Client: The target is the bacterial bleomycin resistance protein: MSCARNAKDGSFGMGEPYFTRGIPMLPVANLRRAIDFYVDTLGFRLGFNAGTFGGVRRDAIEIHFSLADEASPGERTGCRIEVTEIHGLYRAFRDAGAIDPAGDIGPKPWGTTEFTVRDPDGNALTFVEVFGLGS

The starting minibinder is: SLERLLKENPGAKTVPFVDSDVPPKVQASRDGDDVIFWFRLDGENYELRVPYSKAKEVYRLIKEEQ

In silico complex, binder last:
Amino acid sequence: MSCARNAKDGSFGMGEPYFTRGIPMLPVANLRRAIDFYVDTLGFRLGFNAGTFGGVRRDAIEIHFSLADEASPGERTGCRIEVTEIHGLYRAFRDAGAIDPAGDIGPKPWGTTEFTVRDPDGNALTFVEVFGLGS
Amino acid sequence: SLERLLKENPGAKTVPFVDSDVPPKVQASRDGDDVIFWFRLDGENYELRVPYSKAKEVYRLIKEEQ
């Protein structure tokens, strides 16, 4: 089923699907502990807690958690979050003791400034900012 | 000159944990009223913080040495 005709000729047509945002789902061994970390340390707000499933929000970003049986379920998972004012954010998270030493703030070959936080379950949150000075 | 600027900022030279994949060109990041430059010069890695108002001039100086 196609809706291709409605955008080009200005006629009234069917709505087109639109992707709005991604919501990463991260595995955690303890849902309350994970939520407390994101809220108290990373400045998120509680979204919901449904016992085996939960979520937090900050600005346009939402993260969901699923309860897992493993001891360190997030060791190979995580997500990347694009932010503004990355150096100010870095200092706030450093002062809270959250920075992963293996992911300290710095430039990347692909043109971004990045740093990484590990949550209590091992999930890697990489914060990213793109800055162009112009040339 | 860039040489003079680096002598005035001796803490700009970095030593460990420099990513070998850092481009040979300069990279920049804004921090409030400052800009932070990362670049290589003569086999050494630098992290240099300058006021935003001087950032374009410093960028030009770094590019001229590369």

Consultant: None of these binders has been made or tested, so every structure and outcome is a prediction.

Client: What does lysine in place of the binder's Arg30 do?

Consultant: Predicted affinity rises, making this variant the incumbent. Both side chains on this first strand lie against the target's Phe131, but lysine adds a salt bridge to its Glu85, which also gains a hydrogen bond from the binder's Gly32 backbone. The shorter lysine probably positions its charge better.

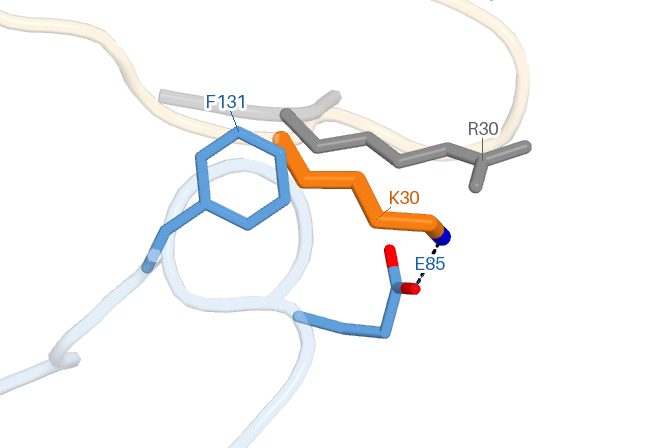
Lysine in place of Arg30 near Glu85 and Phe131, with the old side chain gray, the new orange and target residues blue. Throughout, dashed lines are the polar contacts of just the one model drawn; the discussion ignores those that don't recur across predictions.

Client: And threonine for Val35, with histidine for Trp38?

Consultant: Predicted affinity falls sharply, with no reliable binding arrangement. On the second strand, Val35 covers the target's Phe131, while Trp38 spans its His87, Pro107 and Thr113. Both replacements are more polar and histidine is smaller, so either could weaken that cover.

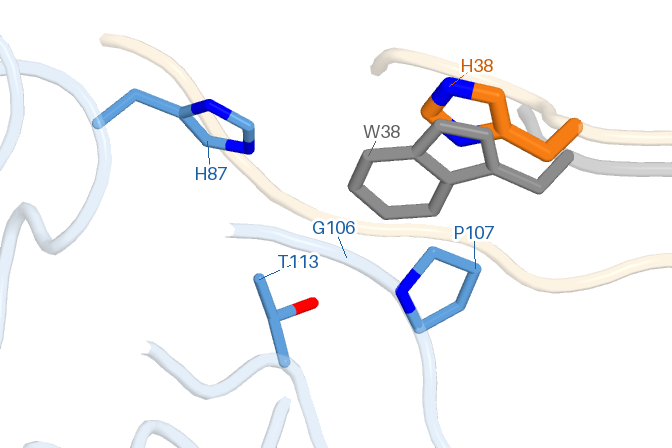
Histidine in place of Trp38, with the target's His87, Gly106, Pro107 and Thr113.

Client: What about proline for Arg49 and arginine for Lys56?

Consultant: This pair raises predicted affinity and is kept. Proline removes a third-strand positive charge near the target's Arg91, plausibly easing repulsion. Position 56, on the second helix, only grazes the target's Leu133 and Gly134 either way. The binder's Phe17 also meets the target's Gly106, but neither swap can take sole credit.

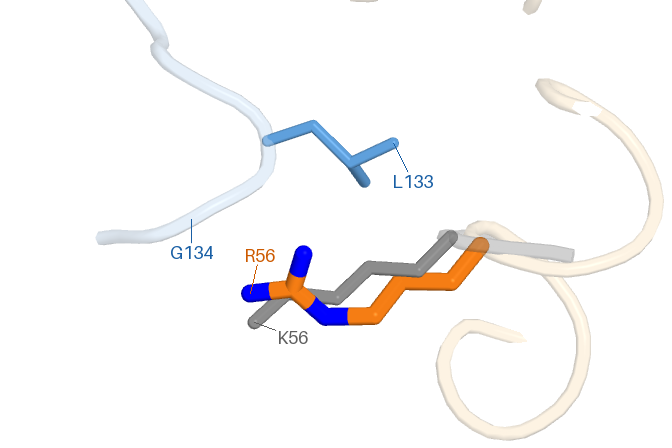
Arginine in place of Lys56, beside the target's Leu133 and Gly134.

Client: Suppose valine replaces Lys13, arginine Lys30, methionine Glu47 and lysine Arg56?

Consultant: Predicted affinity drops steeply, so the incumbent stays. Positions 13 and 47 make no lasting target contact, and 56 remains marginal. Arginine at 30 gives up the salt bridge to the target's Glu85, a likely contributor given the first variant.

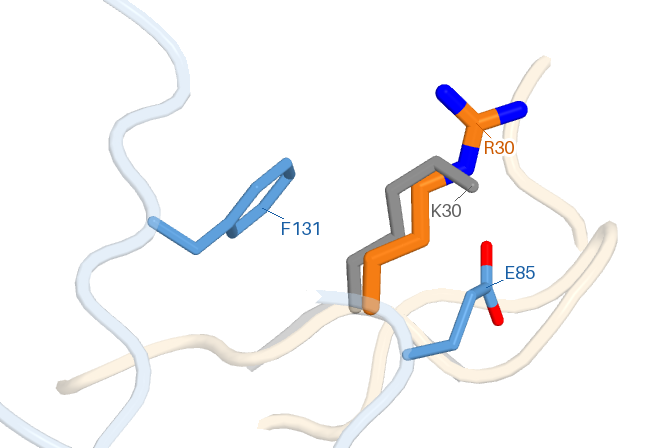
Arginine in place of Lys30, near the target's Glu85 and Phe131.

Client: How about methionine for Pro23, tyrosine for Gln27, phenylalanine for Ser29 and isoleucine for Trp38?

Consultant: Predicted affinity falls far, and the complex becomes uncertain. Pro23 only brushes the target, but Gln27 hydrogen-bonds to the target's Thr112 backbone, and Ser29 to its His87 and Thr113. Phenylalanine's side chain cannot make such bonds, and isoleucine lacks tryptophan's broad ring. The causes can't be separated.

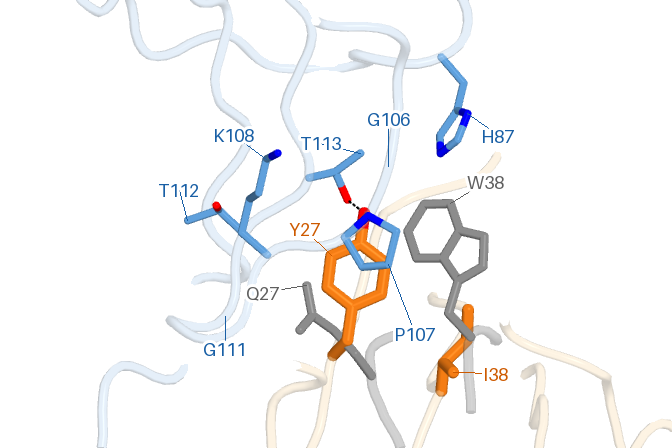
Tyrosine for Gln27 and isoleucine for Trp38, around the target's His87, Pro107, Thr112 and Thr113.

Client: And glutamate for Gln27, leucine for Phe37 and threonine for Trp38?

Consultant: The result is a large fall in predicted affinity, without a trustworthy pose. Glutamate lacks glutamine's hydrogen-bond donor, and leucine shortens the side chain touching the target's Leu133. Losing tryptophan is a recurring suspect, though never an isolated one.

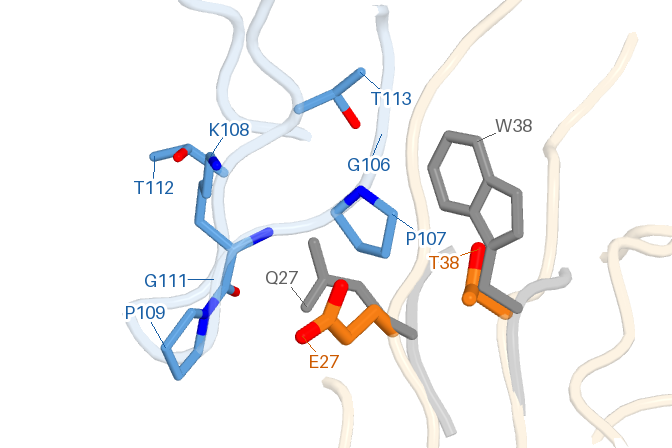
Glutamate for Gln27 and threonine for Trp38, overlaid on the earlier pose near the target's Pro107, Thr112 and Thr113.

Client: What of isoleucine for Leu5, histidine for Pro16, histidine for Gln27 and leucine for Phe37?

Consultant: Predicted affinity goes up, and all four carry forward. Positions 5 and 16 stay off the interface, and Leu37 loses touch with the target's Leu133. His27 rests against the target's Pro107, Gly111 and Thr112 and hydrogen-bonds to its Thr113. A flat ring with polar nitrogens plausibly suits that partly polar surface.

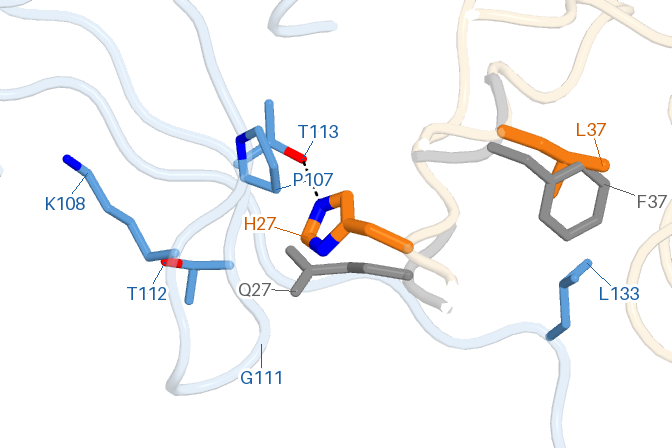
Histidine for Gln27 and leucine for Phe37, with the target's Pro107, Thr112, Thr113 and Leu133.

Client: Then glutamine for His27, aspartate for Asn45 and phenylalanine for Tyr59?

Consultant: Here predicted affinity falls. Position 45 has no steady partner, and either ring at 59 meets the target's Leu133. Glutamine trades histidine's bond to the target's Thr113 for one to its Thr112 backbone and makes less surface contact, which may explain the loss.

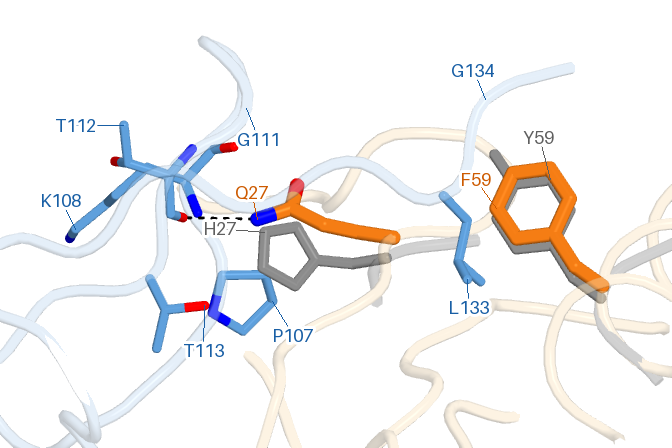
Glutamine for His27 and phenylalanine for Tyr59, with the target's Thr112, Thr113 and Leu133.

Client: What does glutamate in place of Asp31 do alone?

Consultant: It lowers predicted affinity greatly. Glutamate still touches the target's His87 and pairs with its Arg91, and even escapes the like charge of its Glu85. Those contacts don't explain the fall. The binder's Phe17 and Pro24 lose their contacts, so the extra length may shift the fit.

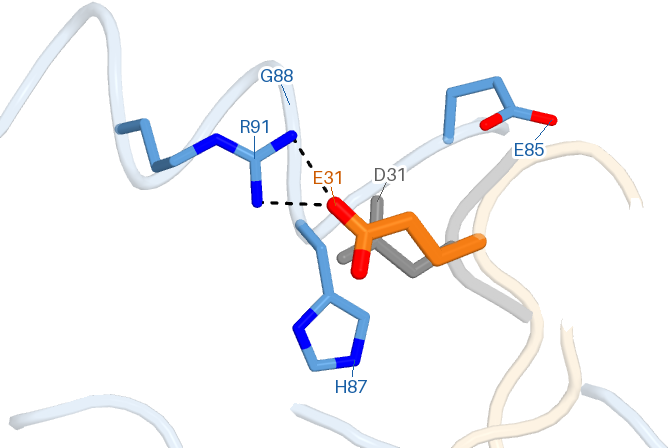
Glutamate in place of Asp31, among the target's Glu85, His87 and Arg91.

Client: And lysine for Val18, leucine for Tyr46 and phenylalanine for Tyr59?

Consultant: Predicted affinity rises, giving a new incumbent. Lys18, in a loop, merely skims the target's Ala102, Leu46 makes no steady contact, and Phe59 still meets the target's Leu133. The binder's Asp21 gains contact with the target's Lys108, so the benefit may be indirect.

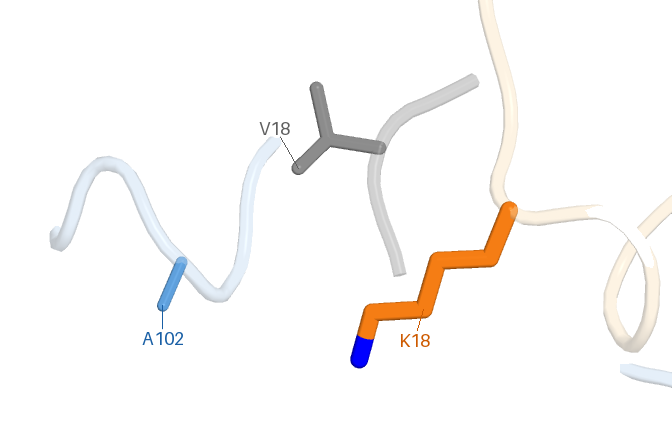
Lysine in place of Val18 near the target's Ala102, with the old binder overlaid on the new pose.

Client: What about aspartate for Ser20, isoleucine for Ala28 and asparagine for Asp31?

Consultant: Predicted affinity declines sharply. Position 20 loses a faint touch on the target's Pro109, and Ile28 meets its Phe131 and Leu133 as alanine does. Asparagine reduces the salt bridge with the target's Arg91 to a hydrogen bond. Lost charge or added bulk could be responsible.

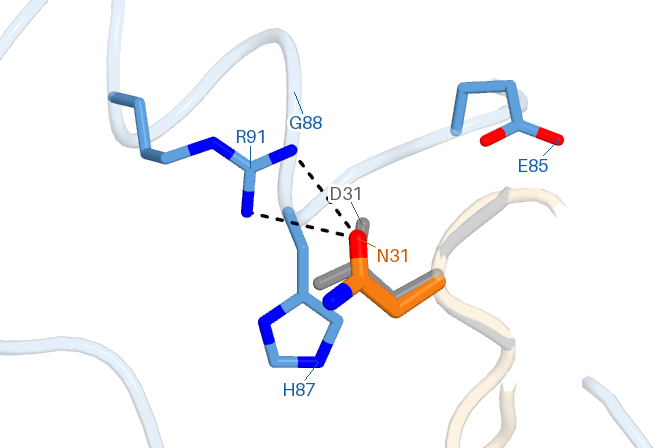
Asparagine in place of Asp31, among the target's Glu85, His87 and Arg91.

Client: Suppose valine replaces Lys30, leucine Trp38, glycine Tyr52 and methionine Arg56?

Consultant: Predicted affinity plunges, leaving no dependable pose. The swaps remove the charge facing the target's Glu85, the broad tryptophan, a ring against its Phe131, and the arginine now hydrogen-bonded to its Leu133 backbone. Any could matter.

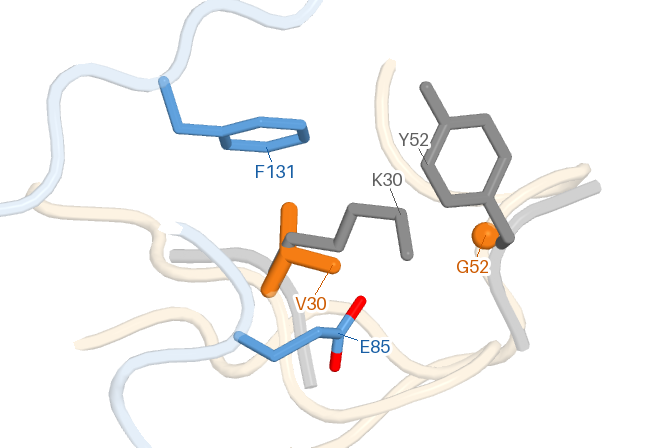
Valine for Lys30 and glycine for Tyr52, overlaid on the earlier pose beside the target's Glu85 and Phe131.

Client: And methionine for Lys30, with isoleucine for Phe59?

Consultant: That lowers predicted affinity. Methionine keeps contact with the target's Phe131, but the salt bridge and Gly32's bond to the target's Glu85 disappear. Isoleucine scarcely reaches its Leu133. Both losses probably count.

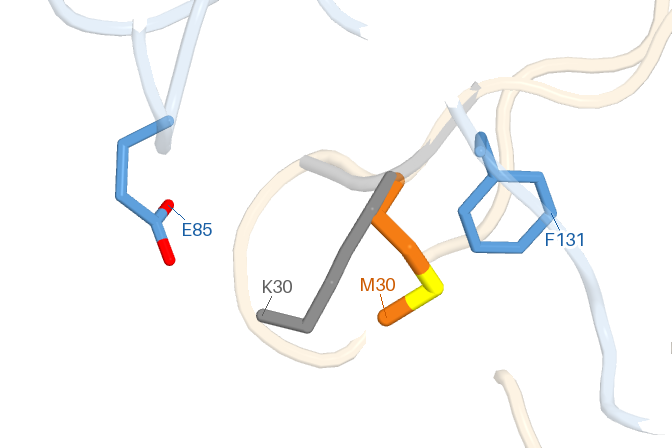
Methionine in place of Lys30, near the target's Glu85 and Phe131.

Client: How do lysine for Ala28 and glutamine for Lys30 fare?

Consultant: Predicted affinity falls heavily, and the binder's placement is unclear. Lysine brings a long, charged chain to where alanine meets the target's nonpolar Phe131 and Leu133, while neutral glutamine cannot form a salt bridge with its Glu85.

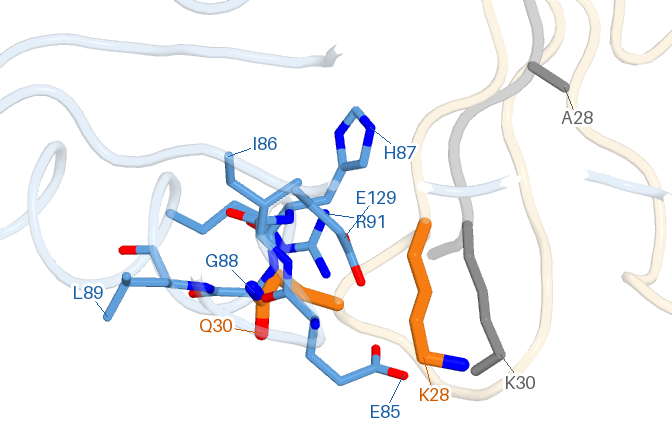
Lysine for Ala28 and glutamine for Lys30, overlaid on the earlier pose near the target's Glu85, His87 and Glu129.

Client: What about just valine in place of Ala28?

Consultant: Predicted affinity falls. Valine touches the same target residues, Phe131 and Leu133, but the binder's Tyr52 and Phe17 lose their contacts. The branched side chain may nudge the partners out of alignment.

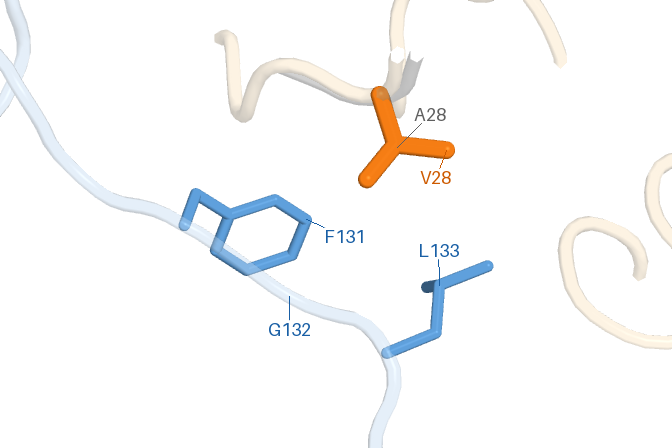
Valine in place of Ala28, against the target's Phe131, Gly132 and Leu133.

Client: And leucine for Ala28, alanine for Lys30, leucine for Ile36 and valine for Tyr52?

Consultant: A steep drop in predicted affinity follows, with no convincing complex. Position 28 grows, 30 loses its charge, 36 changes shape beside the target's His87, and 52 loses the ring against its Phe131. Crowding and lost contacts may combine.

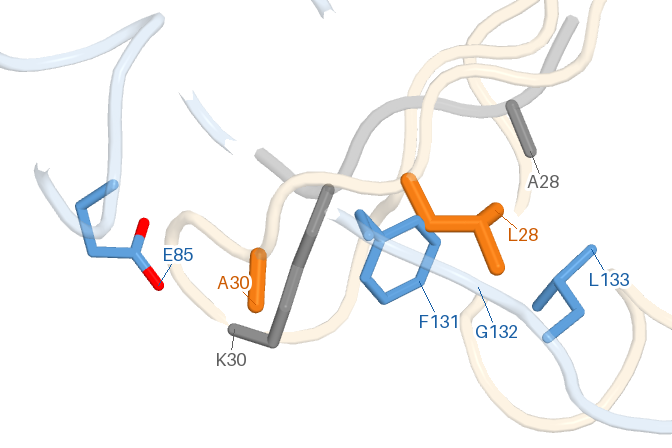
Leucine for Ala28 and alanine for Lys30, overlaid on the earlier pose near the target's Glu85, Phe131 and Leu133.

Client: What of arginine for Lys18, tyrosine for His27, arginine for Lys30 and leucine for Arg60?

Consultant: Predicted affinity falls a long way. Tyr27 hydrogen-bonds to the target's backbone from Gly111 to Thr113, and position 18 loses only a glancing contact. Likelier costs are Arg30 again missing the target's Glu85, and Leu60 giving up a bond to its Ser135 backbone.

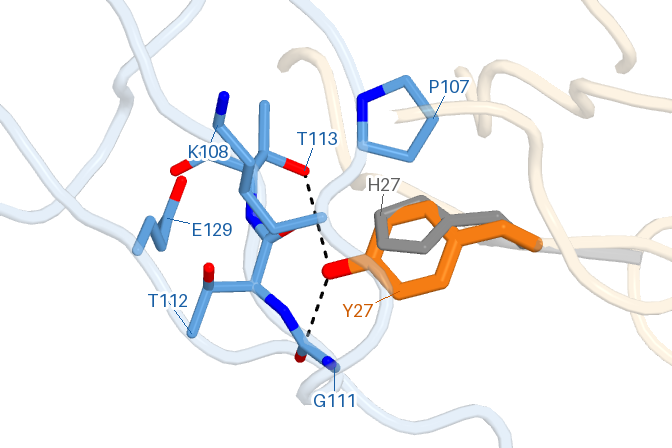
Tyrosine in place of His27, with the target's Pro107, Gly111, Thr112 and Thr113.

Client: And isoleucine for both Lys30 and Arg56?

Consultant: Predicted affinity is much lower. Ile30 still touches the target's Phe131, but the bonds to its Glu85 vanish, and Ile56 loses the hydrogen bond to its Leu133 backbone. Nonpolar contact apparently cannot replace these polar links.

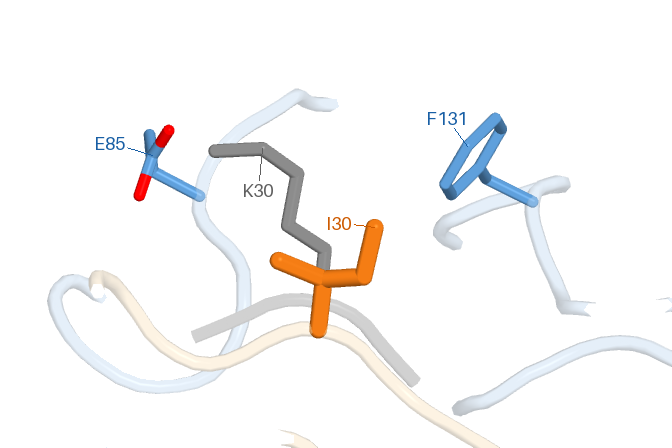
Isoleucine in place of Lys30, near the target's Glu85 and Phe131.

Client: Which design comes out best?

Consultant: The variant that introduced Lys18, Leu46 and Phe59, with predicted affinity far above the start and a confidently modelled interface: SLERILKENPGAKTVHFKDSDVPPKVHASKDGDDVILWFRLDGENLELPVPYSKAREVFRLIKEEQ

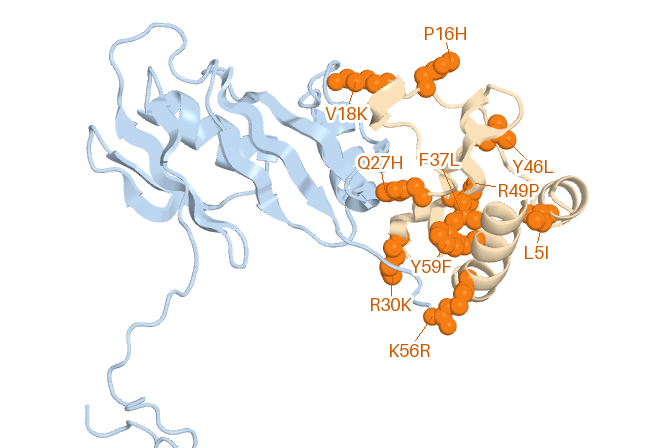
The final complex, with the target pale blue, the binder pale orange and side chains that differ from the start as orange spheres.

Client: So what does this target want?

Consultant: On the binder's first strand, the predictions favor histidine at 27 against the target's Pro107 and Thr113, a small alanine at 28, and serine at 29 bonding to its His87. They favor lysine at 30 for the target's Glu85, and a short, acidic aspartate at 31 for its Arg91.

They also favor keeping the binder's Trp38 across the target's His87 and Pro107, nonpolar Val35 and aromatic rings at 52 and 59 around its Phe131 and Leu133, and arginines at 56 and 60 reaching its backbone, though that evidence comes from combined swaps. They argue against bulk at 28, arginine or neutral residues at 30, a longer or uncharged residue at 31, and probably a smaller residue at 38 or positive charge at 49.